Antibody substitutions against phage phiLf G5P

The target is DNA-binding protein G5P from Xanthomonas phage phiLf: MKVQIMSSAVAVRSFPAREGKPATHFREQTAAVLREGDFPLPFTIGLDEDQPPYGEGFYIIDPKSLQNNKFGGLEFGRRIRLIPDLTAKLQQQPAKVG

The starting antibody Fv, numbered sequentially along each chain, is: VH: QVQLQESGPGLVKPSETLSLTCTVSGFSVTDYHLHWVRQAPGKGLEWLGVISKNGVPAYNTPFTSRLTISVDTSKNQFSLKLSSVTAADTAVYYCAREDGASLAHWGQGTLVTVSS VL: EIVLTQSPDFQSVTPKEKVTITCRASQSVDSKLHWYQQKPDQSPKLLIKHISTLESGIPSRFSGSGSGTDFTLTINSLEAEDAATYYCQQTFTVRATFGQGTKLEIK

Modelled complex:
């Protein structure tokens, strides 16, 4: 499952401390799932507090991002993780770079 | 029949916010990805952004700080707001619905002029 | 960012001749390359989707071909009503870019 990161820019959303909970911060980047037959699906990818942002480029979803739900189906875990799509460099102008 | 229609002010002053609404019929705004495209006079088509059927927007790079696309499901409409406009934002603005991965349905377009 | 470069920018053409317009992408767009026709003071109209699939209601004199980065729109036996500006568009990435356009006029 291929994903595009369009920019290394990170948006930070902050929520103040309340009801005994500490202040929370969410670090996010804009991404899109590249799909056959359909327009790419935009989504927001969350980053861990100490995680460096993904650079602009093409990625795949790390299969470790998946887990079972309580009914035995598949769902994504707390974080979607991306690994670089090594085939993306081979696909840039593949037929015409010869 | 699928129809899209742009509406909004035809004249906007520099530094203000350009605001447009696209009213659709023949389909629900919650079933399709919806796009905004503009065309400056005598120039080519420029893709501005999309909002997914689930309400997640993505914007063309030059517009990420100024552009907001949103949906009003109760009115079956989606909208565009472009802040801090200049004369370079004068254009015909189109709303469009994708069908698969291409833009099969377009509104008639509305000219917005940015002028003092 | 994927840049689409069309060629030529402008062409004056005699009716019934074959017309070829090219679109070159700066990187592969797989099959997500589409062609639009725009007549003066009108909205763009989808002609061809996914390289070579004619949109419903489009005359069969229009065809598309190509792969990867190089794509072609062909009008076989041009008619006067085909005088328009033609755009390619890629939707491989979420930033769905258009080519700069090719204007066809009738001699």

None of these antibodies has been made or assayed, so every structure and binding effect is a prediction.

The first mutant changes heavy-chain histidine 33 to asparagine and heavy-chain valine 56 to isoleucine. The pair is predicted to be neutral, so the starting design remains the incumbent. Heavy-chain His33 hydrogen-bonds to target Arg35 and rests against target Phe39, whereas asparagine makes only glancing contacts. Isoleucine keeps valine's contacts with target Pro42 and Phe43 and adds Thr44, so gains and losses may offset each other.

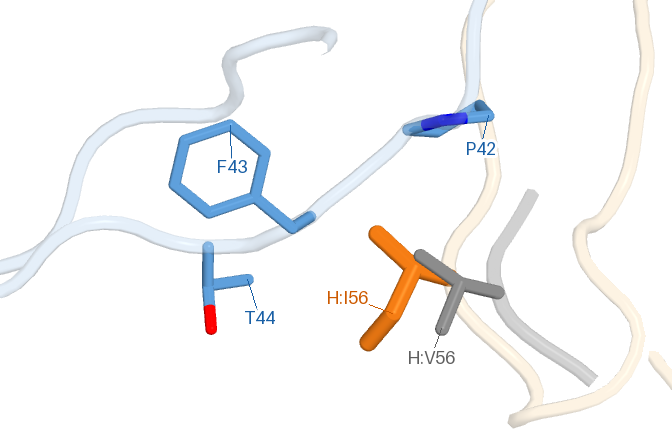
Heavy-chain valine 56 to isoleucine, with the old side chain gray, the new one orange, and target Pro42, Phe43 and Thr44 blue. Only one of the repeated predictions is pictured each time, with dashes for its possible hydrogen bonds; only those that persist from model to model count as bonds in the text.

Heavy-chain histidine 33 to phenylalanine comes with light-chain valine 94 to tyrosine. Computed binding goes down. In the incumbent, that valine nestles among target Met6, Ala32, Phe39 and Pro40, where tyrosine may be too large, and phenylalanine cannot make histidine's hydrogen bond. The mutant has no reliable placement on the target, so both explanations are conjecture.

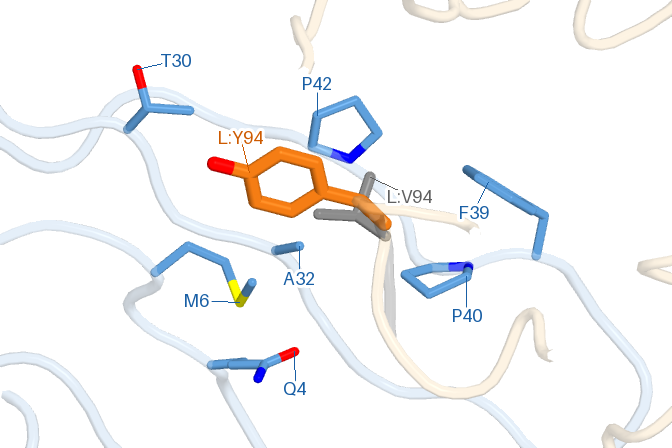
Light-chain valine 94 to tyrosine, with target Gln4, Met6, Thr30, Ala32, Phe39, Pro40 and Pro42.

Light-chain histidine 50 to threonine leaves computed binding about the same and is not kept. The histidine only grazes target Gly37 and the threonine has no consistent partner, so there is apparently little to lose.

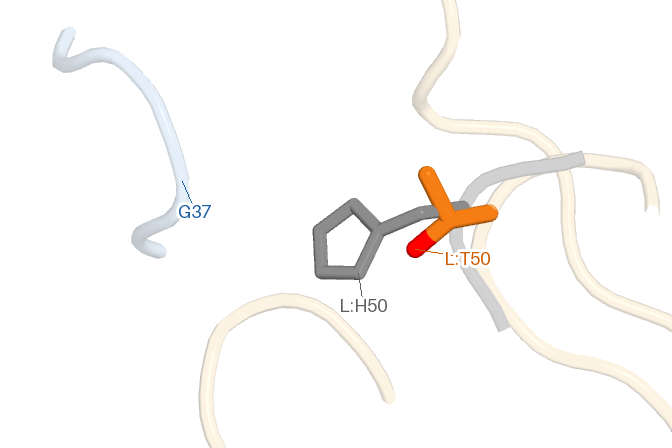
Light-chain histidine 50 to threonine, near target Gly37.

The next mutant combines heavy-chain leucine 103 to phenylalanine, light-chain threonine 93 to isoleucine and light-chain valine 94 to leucine. It scores far above the starting design and becomes the incumbent. In CDR-H3, heavy-chain Phe103 reaches target Phe39, where leucine had no stable contact. In CDR-L3, light-chain Ile93 stays against target Phe58 but gives up Gln4, while light-chain Leu94 keeps valine's partners and adds a backbone hydrogen bond to target Gln4. Heavy-chain Trp47 and Ser52 also settle against target Phe39 and Pro42, respectively.

Fuller hydrophobic enclosure of target Phe39 plausibly helps, enough to outweigh heavy-chain Glu98 approaching the like-charged target Asp38. Because the substitutions arrive together, none can take individual credit.

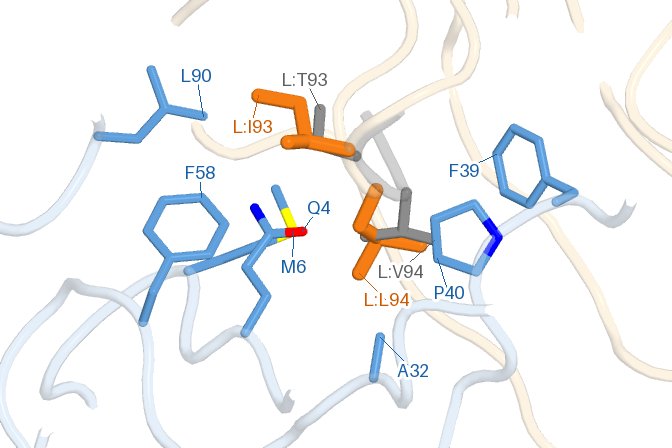
Light-chain valine 94 to leucine and threonine 93 to isoleucine, with target residues including Gln4, Met6, Phe39, Pro40 and Phe58.

Light-chain phenylalanine 92 to histidine is predicted to improve binding slightly and is carried forward. Either ring merely brushes target Leu34 and Pro40, and heavy-chain Glu98 loses a hydrogen bond to the backbone of target Phe39. The contacts do not explain this small gain.

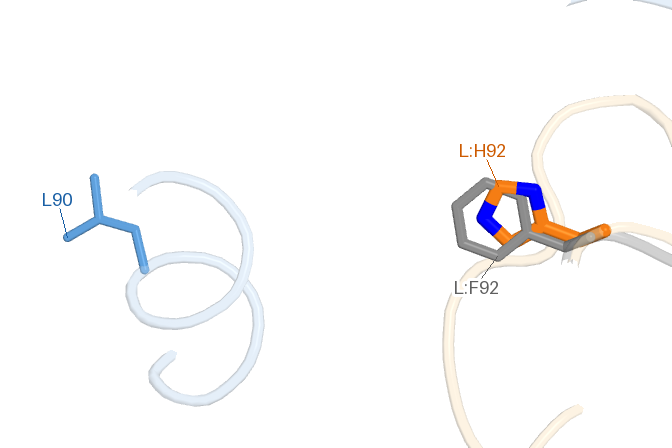
Light-chain phenylalanine 92 to histidine, with target Leu90.

Heavy-chain alanine 104 to proline scores level with the incumbent, which stays. Neither residue engages the target consistently, and this part of CDR-H3 seems to tolerate proline's restricted backbone.

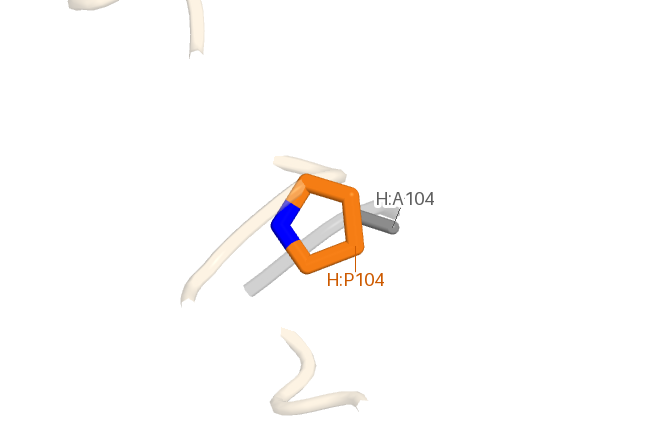
Heavy-chain alanine 104 to proline, with no target residue close enough to draw.

Heavy-chain alanine 104 to proline is then paired with light-chain aspartate 30 to leucine. The combination is predicted to be neutral and is set aside. The proline still has no steady partner. Leucine removes a negative charge from CDR-L1 near target Glu36, but any repulsion relieved there appears too small to matter.

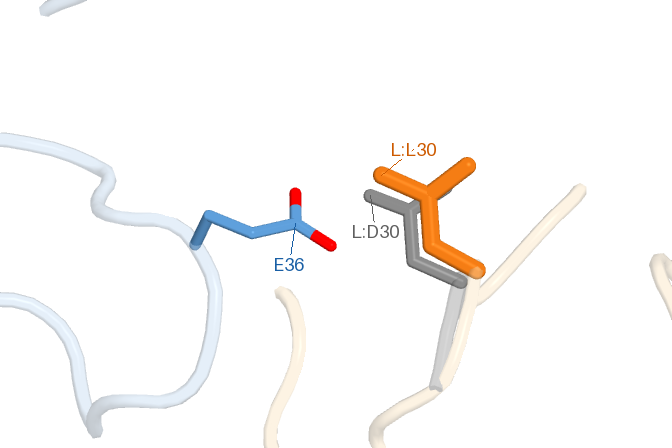
Light-chain aspartate 30 to leucine, beside target Glu36.

With heavy-chain serine 52 to tyrosine, computed binding goes down sharply. This CDR-H2 serine lies against target Pro42. Tyrosine keeps that contact, reaches target Phe39 and Pro40, and hydrogen-bonds to the latter's backbone. However, heavy-chain Val56 loses target Pro42 and Phe43, and heavy-chain Ala58 also loses target Pro42. The ring may gain its own contacts at the expense of the loop's fit along the target strand.

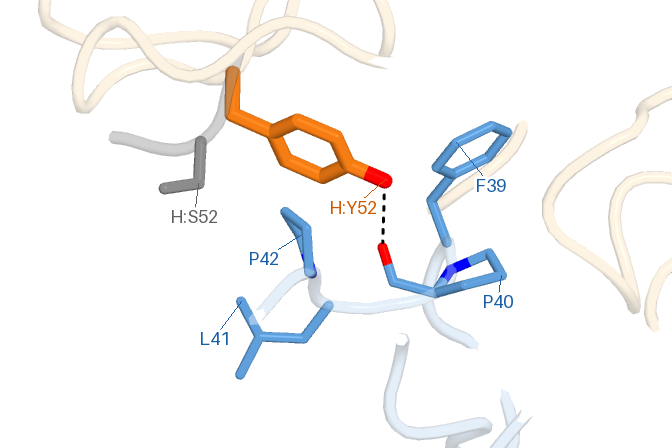
Heavy-chain serine 52 to tyrosine, with target Phe39, Pro40, Leu41 and Pro42.

Heavy-chain proline 57 to threonine plus light-chain alanine 96 to tyrosine makes the antibody far less likely to bind, by the model. The proline only skims target Thr30 and Pro42, while the alanine sits directly against target Phe39. Tyrosine could overfill that space, or losing proline could reshape CDR-H2, but no trustworthy complex emerges to distinguish these possibilities.

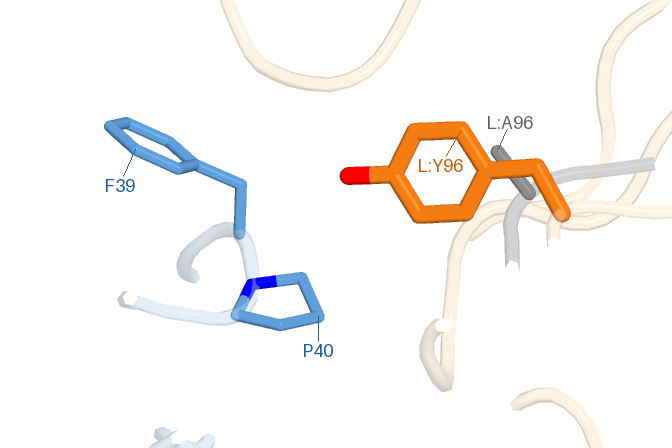
Light-chain alanine 96 to tyrosine, with target Phe39 and Pro40.

Three heavy-chain substitutions come together: serine 52 to tryptophan, alanine 58 to leucine and tyrosine 59 to isoleucine. Computed binding is essentially unchanged, and the incumbent stays. Tryptophan contacts target Phe39 and Pro42 and hydrogen-bonds to the backbone of target Pro40. Heavy-chain Leu58 and Ile59 have no stable partners, and heavy-chain Val56 loses target Phe43 but retains Pro42.

Bulk alone therefore cannot explain the result for tyrosine at heavy-chain position 52. The retained valine contact may matter, or the accompanying substitutions may compensate.

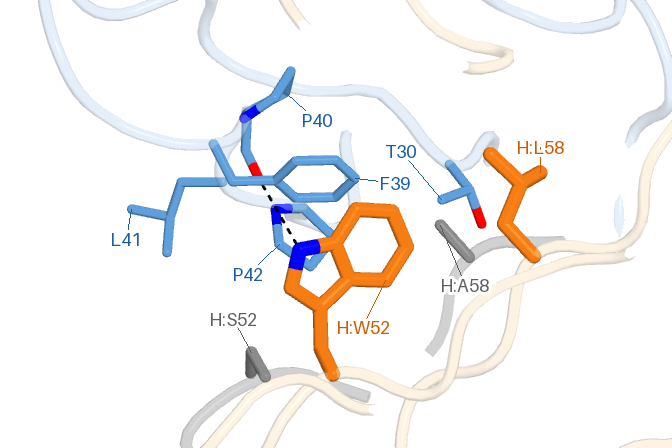
Heavy-chain serine 52 to tryptophan and alanine 58 to leucine, with target Thr30 and Phe39 through Pro42.

On its own, heavy-chain valine 56 to isoleucine is predicted to be neutral and is not adopted. Both side chains lie against target Pro42 and Phe43, so the extra carbon seems to add nothing useful.

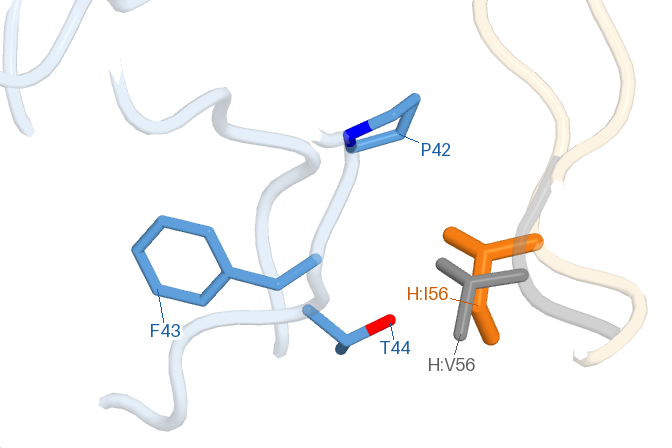
Heavy-chain valine 56 to isoleucine, alongside target Pro42, Phe43 and Thr44.

Heavy-chain histidine 35 to phenylalanine scores about the same as the incumbent and does not replace it. Either ring at this CDR-H1 position meets target Phe39. Heavy-chain Phe103 gains contact with that residue in this comparison, while heavy-chain Glu98 loses it and heavy-chain Ala58 leaves target Pro42. The packing looks redistributed with little net effect.

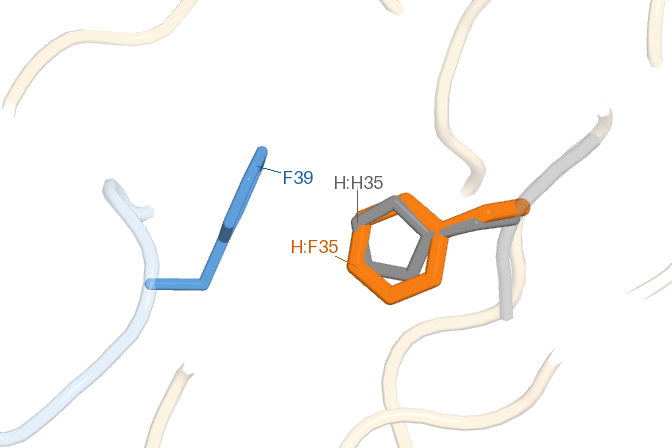
Heavy-chain histidine 35 to phenylalanine, beside target Phe39.

Heavy-chain serine 52 to tyrosine together with light-chain isoleucine 93 to serine is predicted to impair binding severely. Tyrosine again bonds to the backbone of target Pro40 while heavy-chain Val56 and Ala58 lose their hold on the strand. Light-chain Ser93 also gives up isoleucine's contact with target Phe58. Since tyrosine alone causes a large predicted loss, the serine's share is unclear.

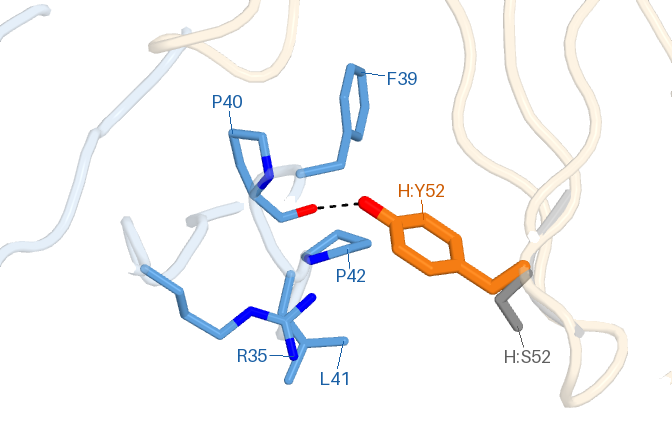
Heavy-chain serine 52 to tyrosine, with the old binder overlaid on the new pose and target Arg35 and Phe39 through Pro42 drawn.

Light-chain histidine 92 to phenylalanine and isoleucine 93 to threonine restore two starting residues. Computed binding hardly moves, and the incumbent stays. The ring remains peripheral and threonine still meets target Phe58. Heavy-chain Glu98 regains its hydrogen bond to the backbone of target Phe39, while heavy-chain Val56 loses target Phe43. Neither light-chain His92 nor Ile93 looks essential.

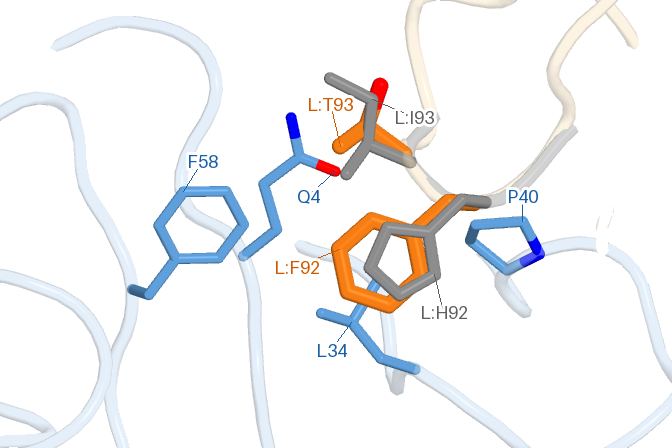
Light-chain isoleucine 93 to threonine and histidine 92 to phenylalanine, with target Gln4, Leu34, Pro40 and Phe58.

Light-chain aspartate 30 to leucine is combined with light-chain arginine 95 to proline. This is predicted to be beneficial, and the mutant becomes the incumbent. Arginine only grazes target Gln4 and Met6, whereas proline sits against that methionine, and heavy-chain Phe103 again registers a gained contact with target Phe39.

Light-chain Leu30 has no consistent partner and belonged to a neutral pair earlier, so proline is the likelier contributor. Its nonpolar ring suits methionine, and its rigidity may steady CDR-L3.

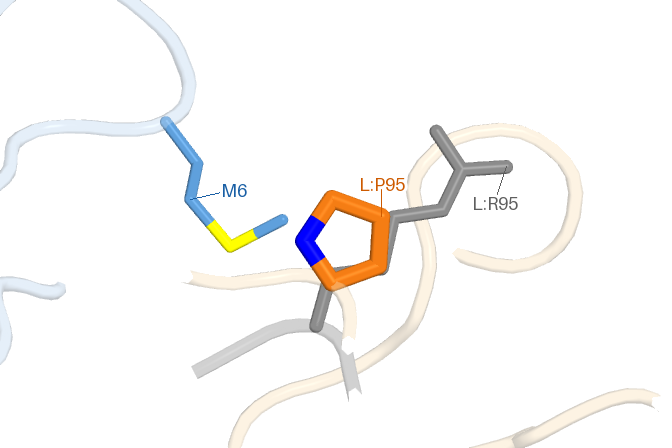
Light-chain arginine 95 to proline, beside target Met6.

Another mutant carries heavy-chain alanine 101 to tyrosine, light-chain lysine 32 to glutamate and light-chain threonine 91 to phenylalanine. It scores far below the incumbent. Light-chain Lys32 hydrogen-bonds to the backbone of target Arg35 and Asp38; glutamate bonds only to that of target Gly37 and brings negative charge to an acidic loop. Heavy-chain Tyr101 trades alanine's contacts with target Asp38 and Phe39 for Gly37.

Light-chain Phe91 keeps contact with target Phe39 and adds Pro40, but heavy-chain His35, Trp47 and Val50 all lose target Phe39. Both crowding and charge repulsion are plausible, and this mutant cannot separate them.

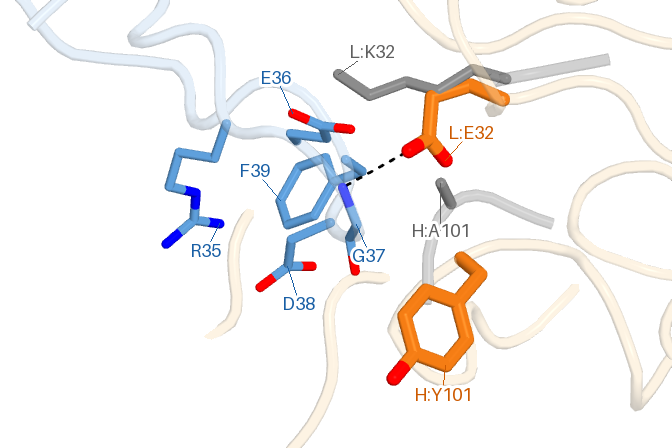
Light-chain lysine 32 to glutamate and heavy-chain alanine 101 to tyrosine, with target Arg35 through Phe39.

Heavy-chain glutamate 98 to serine with light-chain leucine 94 to valine is predicted to be neutral and is not kept. Both shorter side chains draw back from target Phe39, though valine retains target Met6, Pro40 and the backbone hydrogen bond to Gln4. Hydrogen bonds gained elsewhere may compensate: heavy-chain His33 reaches target Arg35, and heavy-chain Gly100 and Ala101 pair backbone to backbone with target Phe39 and Gly37.

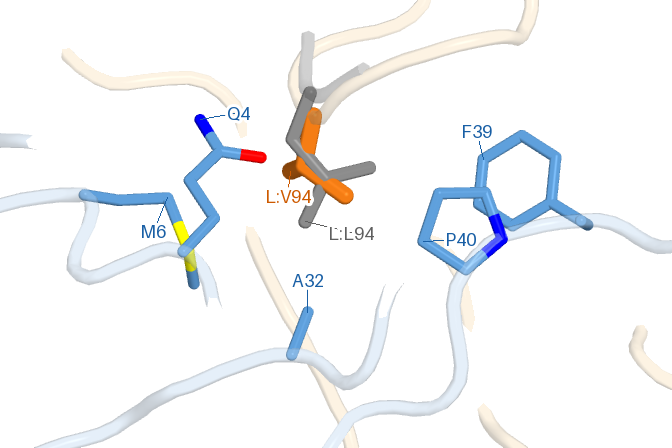
Light-chain leucine 94 to valine, with target Gln4, Met6, Ala32, Phe39 and Pro40.

Heavy-chain serine 52 to methionine, heavy-chain glutamate 98 to serine and light-chain leucine 30 to glutamate are tried together. The mutant is less likely to bind, by the model. Heavy-chain Ser52 only brushes target Leu41 and Pro42 in this incumbent, and methionine engages both along with target Phe39. Yet heavy-chain Ser98 and Ala101 fall away from target Phe39, and heavy-chain Val56 loses target Phe43. Light-chain Glu30 just skims target Lys2. Disturbed neighboring contacts may be the cost, although similar losses appear in the preceding neutral mutant, so the cause is unresolved.

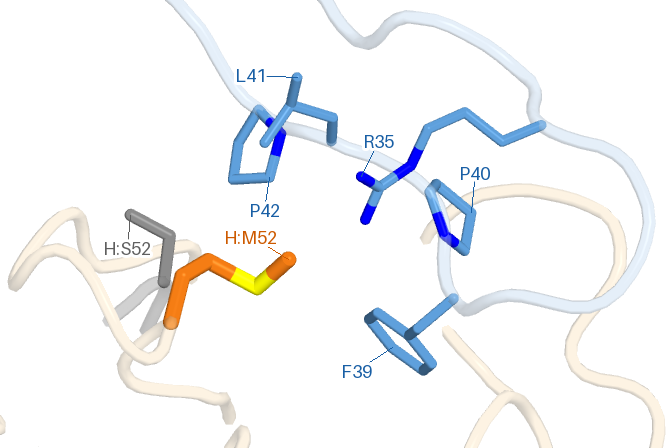
Heavy-chain serine 52 to methionine, with target Arg35 and Phe39 through Pro42.

Heavy-chain alanine 101 to lysine plus light-chain leucine 94 to asparagine is predicted to be strongly deleterious. Both original residues flank target Phe39, and the leucine also covers target Met6 and Pro40. Lysine might seem a match for nearby target Asp38, but charged and polar replacements probably suit this largely nonpolar site poorly. The mutant cannot be placed with confidence, so that remains an inference.

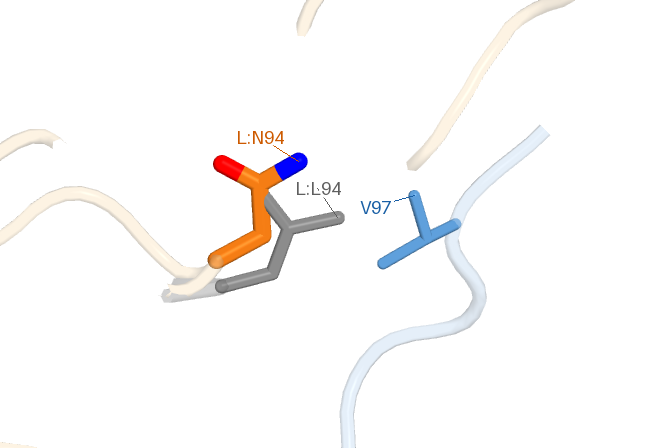
Light-chain leucine 94 to asparagine, with the old binder overlaid on the new pose and target Val97 drawn.

The best design overall carries heavy-chain Phe103 and light-chain Leu30, His92, Ile93, Leu94 and Pro95. It scores far above the start, with moderate confidence in its predicted interface, and its sequence is: VH: QVQLQESGPGLVKPSETLSLTCTVSGFSVTDYHLHWVRQAPGKGLEWLGVISKNGVPAYNTPFTSRLTISVDTSKNQFSLKLSSVTAADTAVYYCAREDGASFAHWGQGTLVTVSS VL: EIVLTQSPDFQSVTPKEKVTITCRASQSVLSKLHWYQQKPDQSPKLLIKHISTLESGIPSRFSGSGSGTDFTLTINSLEAEDAATYYCQQTHILPATFGQGTKLEIK

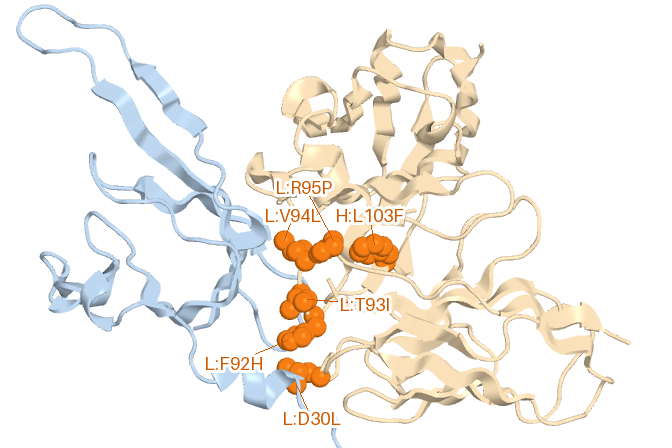
The whole final complex, with the target pale blue, the binder pale orange and side chains that differ from the start as orange spheres.

The predictions chiefly favor a snug pocket around target Phe39, lined by heavy-chain His35, Trp47, Val50, Glu98, Ala101 and Phe103 and light-chain Thr91, Leu94 and Ala96. The favored pattern has rings at heavy-chain 35 and 103, leucine or valine at light-chain 94, and small residues at heavy-chain 101 and light-chain 91 and 96, though most of this evidence comes from combined substitutions.

Around that pocket, the predictions favor proline at light-chain 95 against target Met6, lysine at light-chain 32 for the backbone of the target's acidic loop, and isoleucine or threonine at light-chain 93 against target Phe58. Valine or isoleucine at heavy-chain 56 suits target Pro42 and Phe43, with serine the safest choice at heavy-chain 52. They disfavor tyrosine at heavy-chain 52, along with combinations that enlarge the pocket's small residues, put tyrosine or asparagine at light-chain 94, or reverse the charge at light-chain 32.